Substitutions in a minibinder against a UbiC transcription regulator-associated domain

The target is a UbiC transcription regulator-associated domain-containing protein from unclassified Candidatus Rokubacteria.

Target sequence: MLYRHAGRGTFSTPTPGGGDRKLRVIGSVGDMVAMGEETWFKLLSREVVPVPANIAQALRLPPGSTAFRVVGVRHADNGPFQHVTAYVPEAIGRALSDEDLSKTSMIGAIERHFATSIKFMEQVTEATLAPRHVAELLQIRPRTPLLLFERTYFALSGEPVEHAQTYQTSRRYPYRMVLSRAERRS

Starting binder sequence: HRTRKEREEDNEKALVVLQAAADAYNAVFDKAMNSGDVERARRVDEMAETLIDMAFELVERLQR

Co-folded model of the target and the binder:
């Protein structure tokens, strides 16, 4: 079962800076941070790599396979807040441009290029200490506590199309965020 | 002003708080996603995200 978080709410206030406190939600937690504030994805690399065994299993690829690995950092106005490593099957990765990845989520780009939708997602979340390379890119101290999301997205066919590992900091949400989330328009 | 040891102790406390939120999210995720009820799954996911945001807020306050 797939759902996109759908919710658009507006709480009007006298000032534009404090008026809309709801976040629009797109799919997973990692994507959802984008809608209350403008965010962008800084692509760091994309390359075909040998796939670690656990990722090959998640993507239902034969042992010894390669896949496209996309690495990037999502920024909000107050700085970087997500480090993303995403693996996609090579055919899917070849279809995605750097501009696609910078302007939209990986899932959005996949849905557009293949005329498909995500049917469901499997997720595991854990707290962890920032590895040195992640901490450097997120501009935090090594071993800062973060959340790590590991997600696998499945198309309507039931086939996996992406496995993503996302480290997320607390840098977002300068306002109250516990009231509601807003629906993102497609 | 903070020593390395003091920062590691604060990190340990923050990790406990964040892991509790992560555990709560994991505990309800499969049931919500497998329920077949899209609106229930959406509400559970929104509540879990709120819990995570509150856990980060608490962590920030503890480290000030």
């Amino acid at each position: 079962m797939l759902y996109r978080h759908a919710g658009r709410g507006t709480f009007s206030t006298p000032t534009p800076g404090g008026g809309d406190r709801k976040l629009r939600v797109i799919g997973s937690v990692g994507d959802m941070v984008a809608m209350g504030e403008e965010t962008w994805f800084k692509l760091l690399s994309r390359e075909v790599v040998p796939v670690p065994a656990n990722i090959a299993q998640a993507l239902r690829l034969p042992p010894g396979s390669t896949a496209f690995r996309v690495v990037g950092v999502r920024h909000a106005d107050n700085g970087p807040f997500q480090h993303v490593t995403a693996y996609v099957p090579e055919a899917i990765g070849r279809a995605l441009s750097d501009e696609d990845l910078s302007k939209t989520s990986m899932i959005g780009a996949i849905e557009r290029h293949f005329a498909t939708s995500i049917k469901f997602m499997e997720q595991v979340t854990e707290a962890t200490l920032a590895p040195r390379h992640v901490a450097e890119l997120l501009q935090i101290r090594p071993r800062t506590p973060l959340l790590l999301f590991e997600r696998t997205y499945f198309a309507l066919s039931g086939e996996p199309v992406e496995h993503a590992q996302t480290y997320q900091t607390s840098r977002r949400y300068p306002y109250r965020m516990v009231l509601s989330r807003a629906e993102r328009r497609s | 002003h903070r020593t390395r040891k003091e920062r590691e102790e604060d990190n340990e406390k923050a990790l406990v708080v964040l892991q509790a939120a992560a555990d709560a999210y994991n505990a309800v995720f499969d049931k919500a996603m497998n329920s077949g009820d899209v609106e229930r799954a959406r509400r559970v996911d929104e509540m879990a995200e709120t819990l995570i945001d509150m856990a980060f807020e608490l962590v920030e306050r503890l480290q000030r």

Every structure and binding effect described here is a computed prediction, and none has been measured.

Step 1. Q: In the binder's first helix, Y25 hydrogen-bonds to target Q123 and rests against F149, while F29 lies on target M121 and Q123. E46, in the second helix, has no lasting contact. What does Y25->F + F29->L + E46->Q do?

A: The modelled interaction gets weaker, so the starting design remains the parent. F25 touches target Q123 and T125 but has no hydroxyl for hydrogen bonding, L29 meets target G9 instead of its old partners, and Q46 stays free. The binder moves, and its E60 loses a hydrogen bond to target S170. Losing the hydroxyl and an aromatic ring plausibly matters, though their effects cannot be separated.

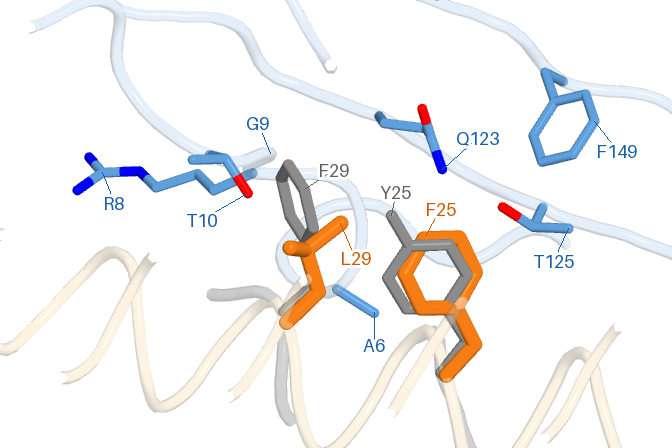
Y25->F and F29->L near target Q123, T125, F149 and G9, with the old binder overlaid on the new pose, old side chains gray, new ones orange and target residues blue. In every panel, a dashed line is a polar contact in that particular model; a bond that most other predictions lack is treated as absent in the text.

Step 2. Q: Binder A41, in the second helix, makes no regular contact with the target. How does A41->V fare?

A: This variant is expected to be a stronger binder and becomes the parent. V41 makes no regular contact either, but the binder resettles. Its Y25 gains a hydrogen bond to target R151, N26 gains one to Q123, and E49 forms a salt bridge with R171, while the bond from E60 to S170 goes. The benefit seems indirect, perhaps because valine changes how the helices sit together.

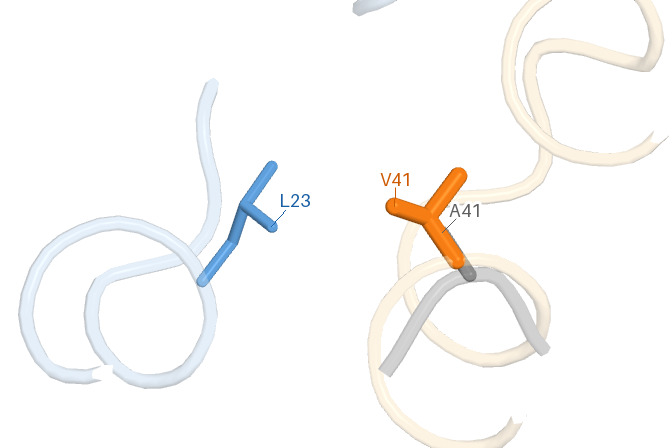
A41->V near target L23, with the old binder overlaid on the new pose.

Step 3. Q: Binder E8 forms a salt bridge with target R143, L15 lies across target A127, T128 and L129, and R42 grazes target K22 and I26. What follows from E8->W + L15->V + R42->Y?

A: The modelled interaction gets much weaker, and the parent stays. W8 leans on R143 without a charge to pair with it, the shorter V15 no longer reaches T128, and Y42 finds no lasting partner. The binder's Y25 and E49 also lose their links to target R151 and R171. The missing salt bridges and thinner hydrophobic cover are reasonable suspects, but no substitution is isolated.

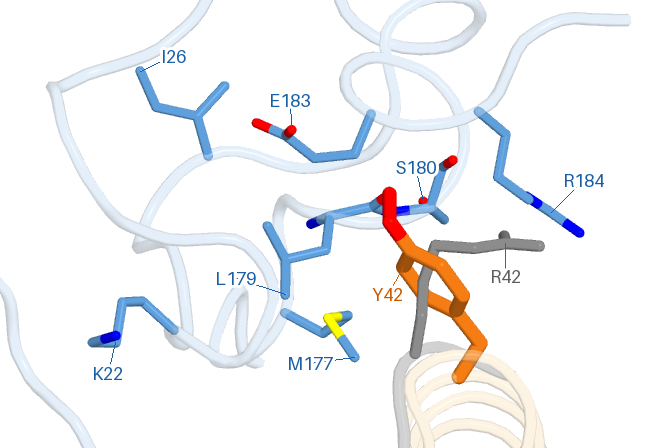
R42->Y with target K22, I26, M177 and L179 among the residues drawn.

Step 4. Q: Binder A14, in the first helix, sits against target P145. What happens with A14->F?

A: The variant is expected to be a far weaker binder and is dropped. It cannot be placed reliably on the target, so there are no new contacts to read. The likely explanation is crowding: a methyl group fits against the proline where a phenyl ring may not.

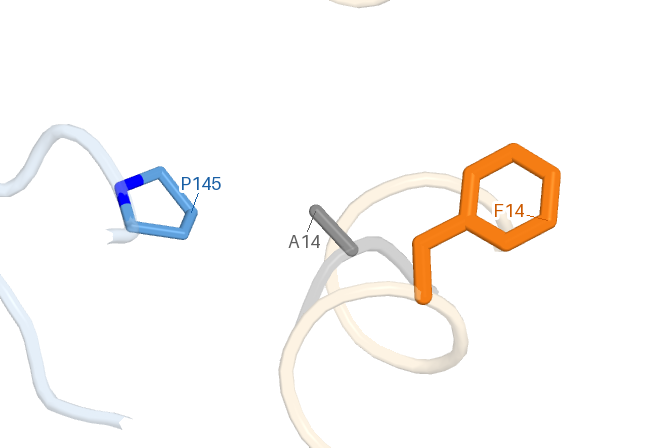
A14->F beside target P145, with the variant overlaid on the parent's pose.

Step 5. Q: Binder G36, in the loop between the helices, just brushes target L2, and neither E46 nor E57 has a regular partner. What comes of G36->S + E46->K + E57->K?

A: A weaker binder is expected, and the parent is kept. None of the new residues holds a contact. As the binder shifts, its E8 and Y25 settle against target R143 and T125, but the Y25 bond to R151 and the E49 salt bridge to R171 disappear. Added positive charge may suit this arginine-rich surface poorly, or the loop may need glycine's flexibility.

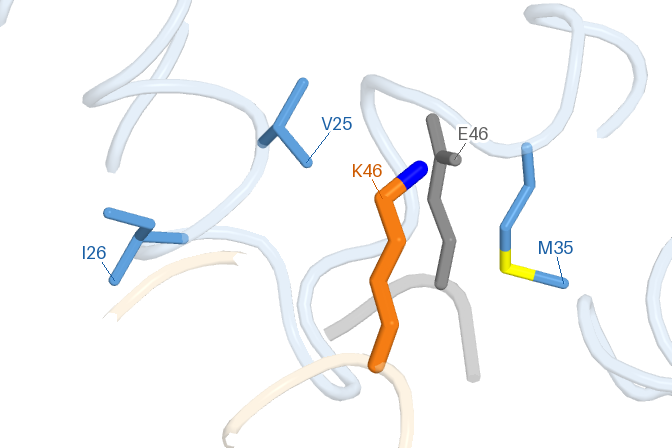
E46->K near target V25, I26 and M35.

Step 6. Q: Binder E8 pairs with target R143, R42 skims target K22 and I26, and F56 in the second helix covers target L146, L147, T169 and S170. What is the effect of E8->G + R42->A + F56->L?

A: The modelled interaction gets much weaker, leaving the parent unchanged. G8 and A42 have no stable contacts, and L56 trades target L146 for Q168. Some contacts form elsewhere, including a hydrogen bond from binder E57 to target S170, but Y25 switches its bond from R151 to Q123, N26 loses its bond to Q123, and F29 leaves that residue. A lost salt bridge, a helix-loosening glycine and a smaller side chain at 56 could each contribute.

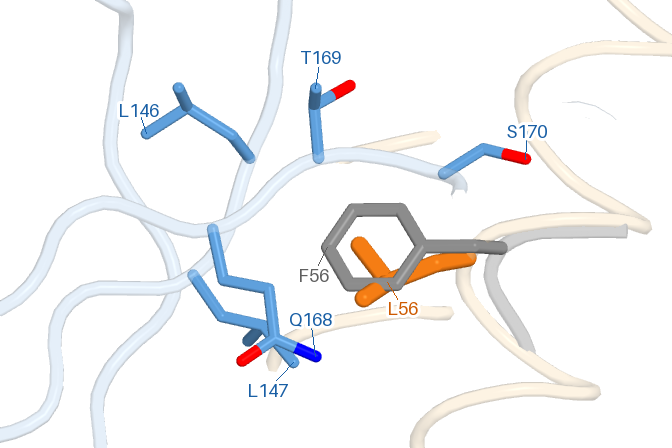
F56->L among target L146, L147, Q168, T169 and S170, with the old binder overlaid on the new pose.

Step 7. Q: Binder E46 has no persistent partner on the target. What does E46->M do alone?

A: The modelled interaction is about as strong as before, and the substitution is not adopted. The binder moves, but M46 also stays out of contact. A hydrophobic side chain presumably gains little when it has nothing to lie against.

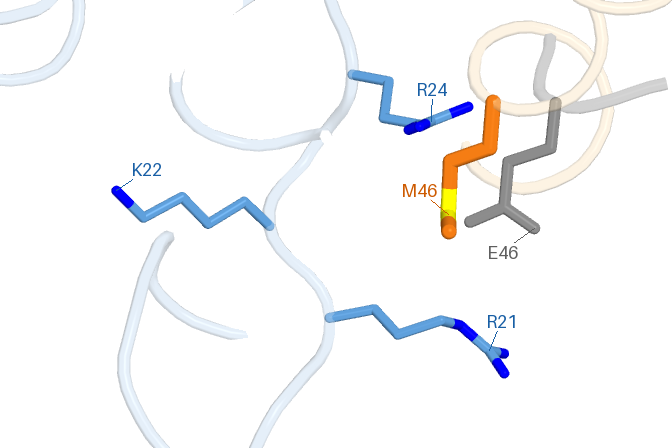
E46->M near target R21, K22 and R24, with the old binder overlaid on the new pose.

Step 8. Q: Binder R42 makes only glancing contact with target K22 and I26. How does R42->W compare?

A: Predicted binding is essentially unchanged, so the parent keeps arginine. W42 grazes the same residues. The position looks peripheral, which suggests that the losses in steps 3 and 6 owe more to the other substitutions there, although tyrosine and alanine are not tested alone.

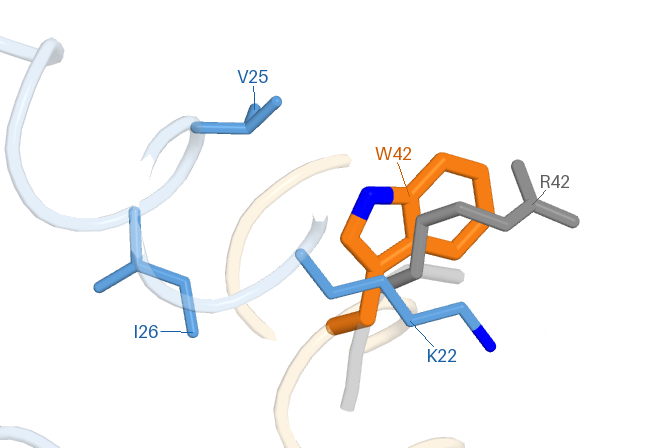
R42->W beside target K22, V25 and I26.

Step 9. Q: Binder D45, in the second helix, rests on target I26. What does the extra methylene of D45->E bring?

A: The variant is expected to bind about as well as the parent, which stays. E45 keeps both the charge and the contact with I26. In the adjusted pose, binder L18 reaches target L147, and Y25 exchanges its hydrogen bond to R151 for one to Q123. Evidently the R151 bond can be traded without a clear cost.

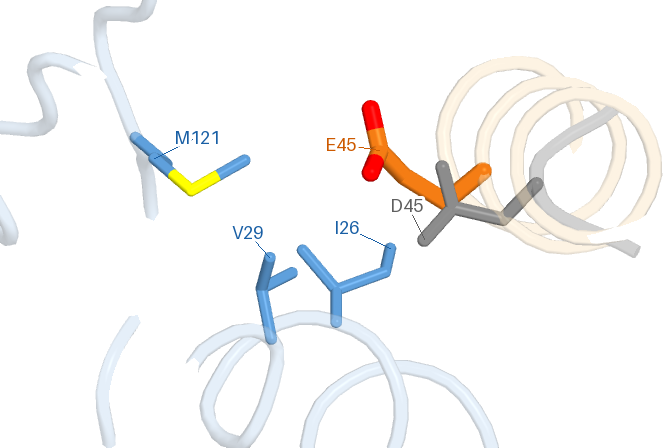
D45->E near target I26, V29 and M121.

Step 10. Q: Binder M33, at the end of the first helix, lightly touches target M121. What happens with M33->K?

A: The modelled interaction gets stronger, and this variant is the new parent. K33 brushes target M121 and E122, and the repositioned binder brings L18 against target L147 and Y25 against T125. Attraction between lysine and E122 may help, but no salt bridge is seen, so the reason is uncertain.

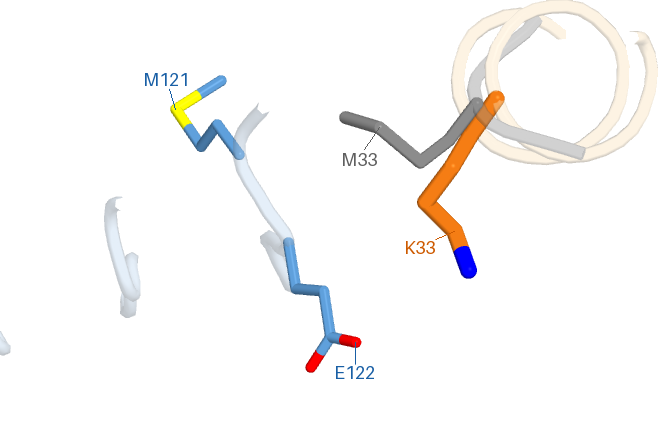
M33->K beside target M121 and E122, with the old binder overlaid on the new pose.

Step 11. Q: Binder V44, in the second helix, has no sustained contact with the target. What results from V44->L?

A: A much weaker binder is expected, and valine is retained. L44 is also away from the target, yet the binding position changes. Binder E8 and D45 gain contacts with target R143 and I26, while L15 leaves P145, and Y25 and N26 lose their hydrogen bonds to R151 and Q123. The larger side chain may disturb the fit between the binder's own helices.

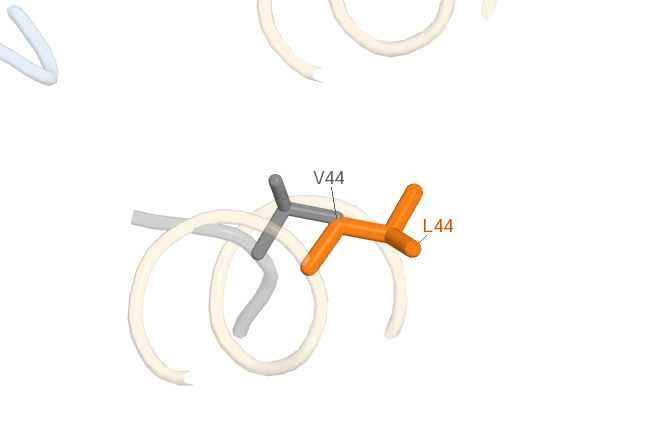
V44->L, with the old binder overlaid on the new pose and no target residue near enough to draw.

Step 12. Q: Binder N11 touches target P145 and hydrogen-bonds to the backbone of R143. D45 now skims target G27, S28, V29 and M121, and Q63, near the binder's C-terminus, has no regular partner. What does N11->D + D45->N + Q63->T do?

A: The variant is expected to be a stronger binder, and all three substitutions pass into the parent. The pose adjusts, with D11 staying on P145 but losing the backbone bond, N45 grazing target V25, I26 and M121, and T63 remaining free. These contacts do not explain the gain. A negative charge near target R141 and R143 could help, but no single substitution can be credited.

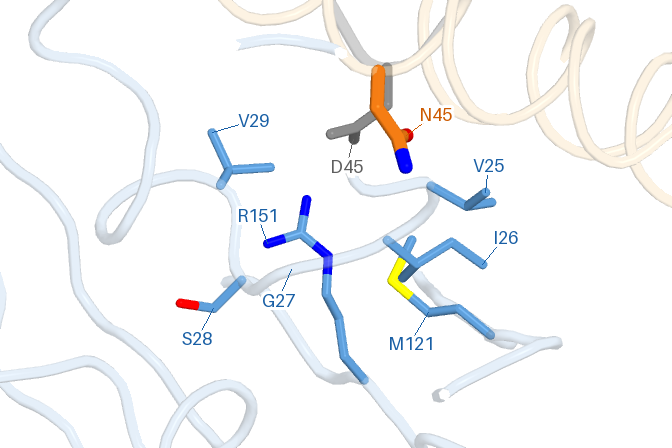
D45->N near target V25, I26, M121 and R151.

Step 13. Q: In this parent, binder E49 in the second helix only brushes target M32 and V33. How does E49->F fare?

A: The modelled interaction gets far weaker, so glutamate stays. F49 finds no stable contact, the binder moves, and its Y25 loses the hydrogen bond to target R151. That bond alone seems an insufficient explanation, given step 9. The ring may fit poorly, or the lost charge may matter near the target's arginines.

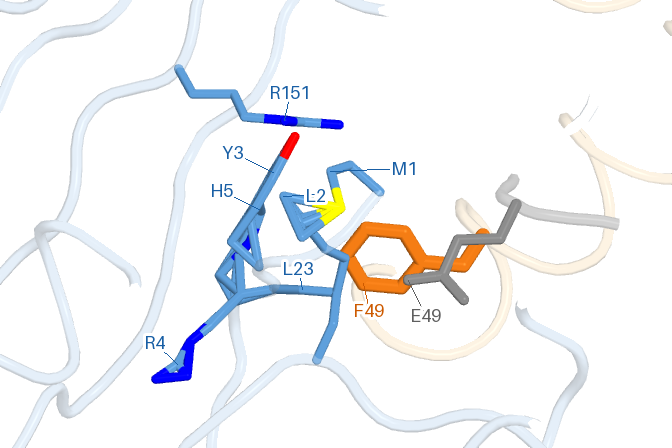
E49->F with target Y3, L23 and R151 among the residues drawn.

Step 14. Q: Binder R2, in the N-terminal loop, lies near target R141, which carries the same charge. What does R2->K change?

A: Expected binding stays about level, and the parent is retained. K2 has no lasting contact, and binder R7 comes away from R141 as the pose moves. Lysine is still positive, so this says little about whether removing the charge would help.

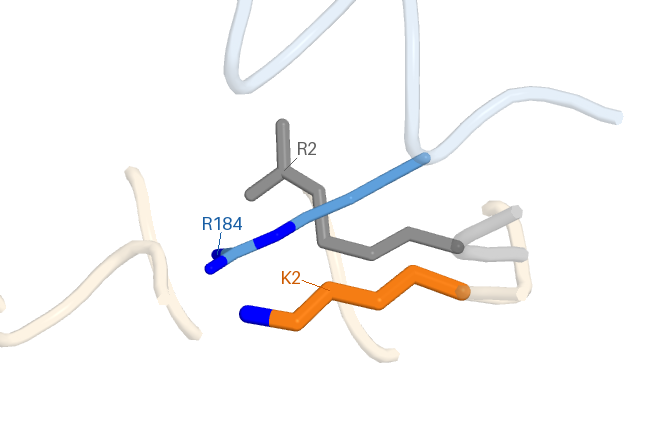
R2->K near target R184, with the old binder overlaid on the new pose.

Step 15. Q: Binder Q19, in the first helix, lies against target A127 and hydrogen-bonds to its backbone. What follows from Q19->L?

A: This is expected to be a much weaker binder and is set aside. L19 still touches A127 but cannot form the bond. Binder L15 slips off target A127 and T128, and Y25 leaves F149 while gaining a bond to Q123. The glutamine amide probably satisfies an exposed backbone group on the strand and holds the helix in register.

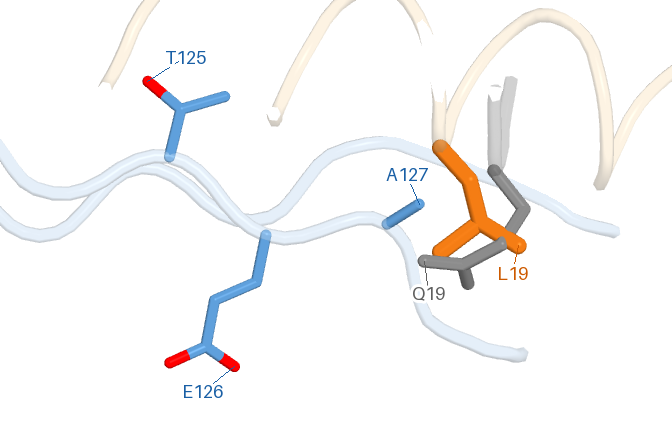
Q19->L beside target T125, E126 and A127.

Step 16. Q: Binder D53, in the second helix, forms a salt bridge with target R171. What is the effect of D53->E?

A: The modelled interaction is neither clearly stronger nor weaker, so aspartate stays. In a shifted pose, E53 gives up the salt bridge, rests against target S170 and hydrogen-bonds to both S170 and the R171 backbone. One set of polar contacts appears to compensate for the other.

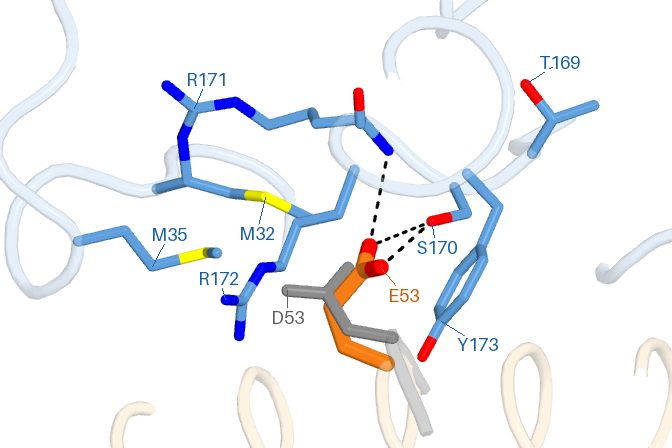
D53->E beside target S170, R171, R172 and Y173.

Step 17. Q: Binder L18 lies on target P145, L146 and L147, F56 covers target L146, L147, T169 and S170, and R61 touches and hydrogen-bonds to target S186. What comes of L18->P + F56->H + R61->Y?

A: Predicted binding is far weaker, and the parent stands. No dependable bound arrangement emerges. Proline in mid-helix is an obvious suspect, because it interrupts backbone hydrogen bonding, but a more polar ring at 56 and the loss of R61 may also count.

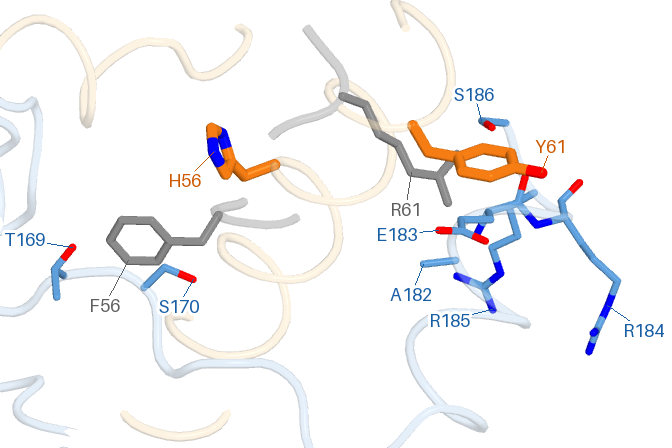
F56->H and R61->Y near target T169, S170 and S186, with the variant overlaid on the parent's pose.

Step 18. Q: Binder F56 spans target L146, L147, T169 and S170. What does F56->E do alone?

A: The modelled interaction gets much weaker, and phenylalanine is kept. E56 touches target L147, S170 and Y173, hydrogen-bonds to Q168 and forms a salt bridge with R172. However, it leaves L146 and T169, binder I52 comes off target F149, and Y25 gains a bond to Q123 as N26 loses its own. The new polar links apparently cannot replace a large hydrophobic ring, consistent with the losses in steps 6 and 17.

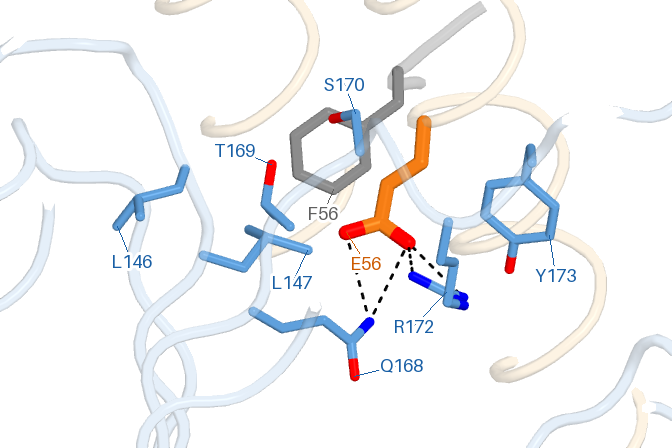
F56->E among target L146, L147, Q168, S170, R172 and Y173.

The best design overall is the parent from step 12, carrying A41->V + M33->K + N11->D + D45->N + Q63->T. It is expected to be a much stronger binder than the start, and its interface is predicted with confidence.

Final binder sequence: HRTRKEREEDDEKALVVLQAAADAYNAVFDKAKNSGDVERVRRVNEMAETLIDMAFELVERLTR

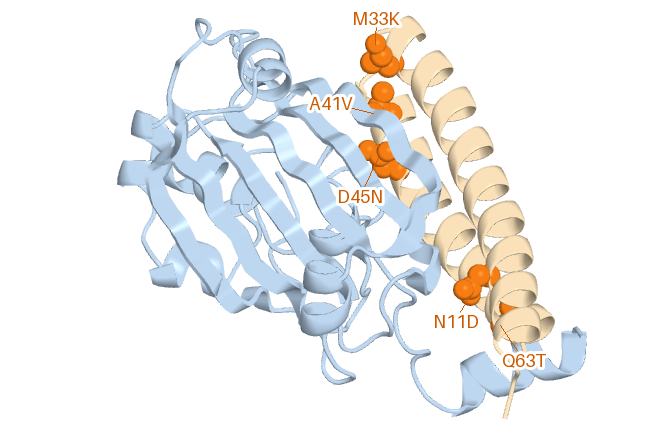
The final complex, with the target pale blue, the binder pale orange and the side chains that differ from the start as orange spheres.

The predictions favor a binder whose first helix follows the target strand from M121 to L129, with both helices covering P145, L146, L147 and F149. That means a small residue at binder position 14, hydrophobic side chains at 15, 18, 29 and 52, and a large nonpolar ring at 56. Alongside these, amides at 19 and 26 bond to the backbone of target A127 and T125, and the Y25 hydroxyl reaches R151 or Q123. Single substitutions directly support A14, Q19 and F56, while the rest are inferred from contacts and combined changes.

Around this core, the predictions favor keeping binder E49 and allow either acid at 53, near target R171. They also favor V41, K33 and, as a group, D11, N45 and T63, while positions 2, 42 and 46 tolerate the single substitutions tried. The things to avoid are bulk at 14, leucine at 19 or 44, phenylalanine at 49, a negative charge at 56 and, probably, proline within the first helix.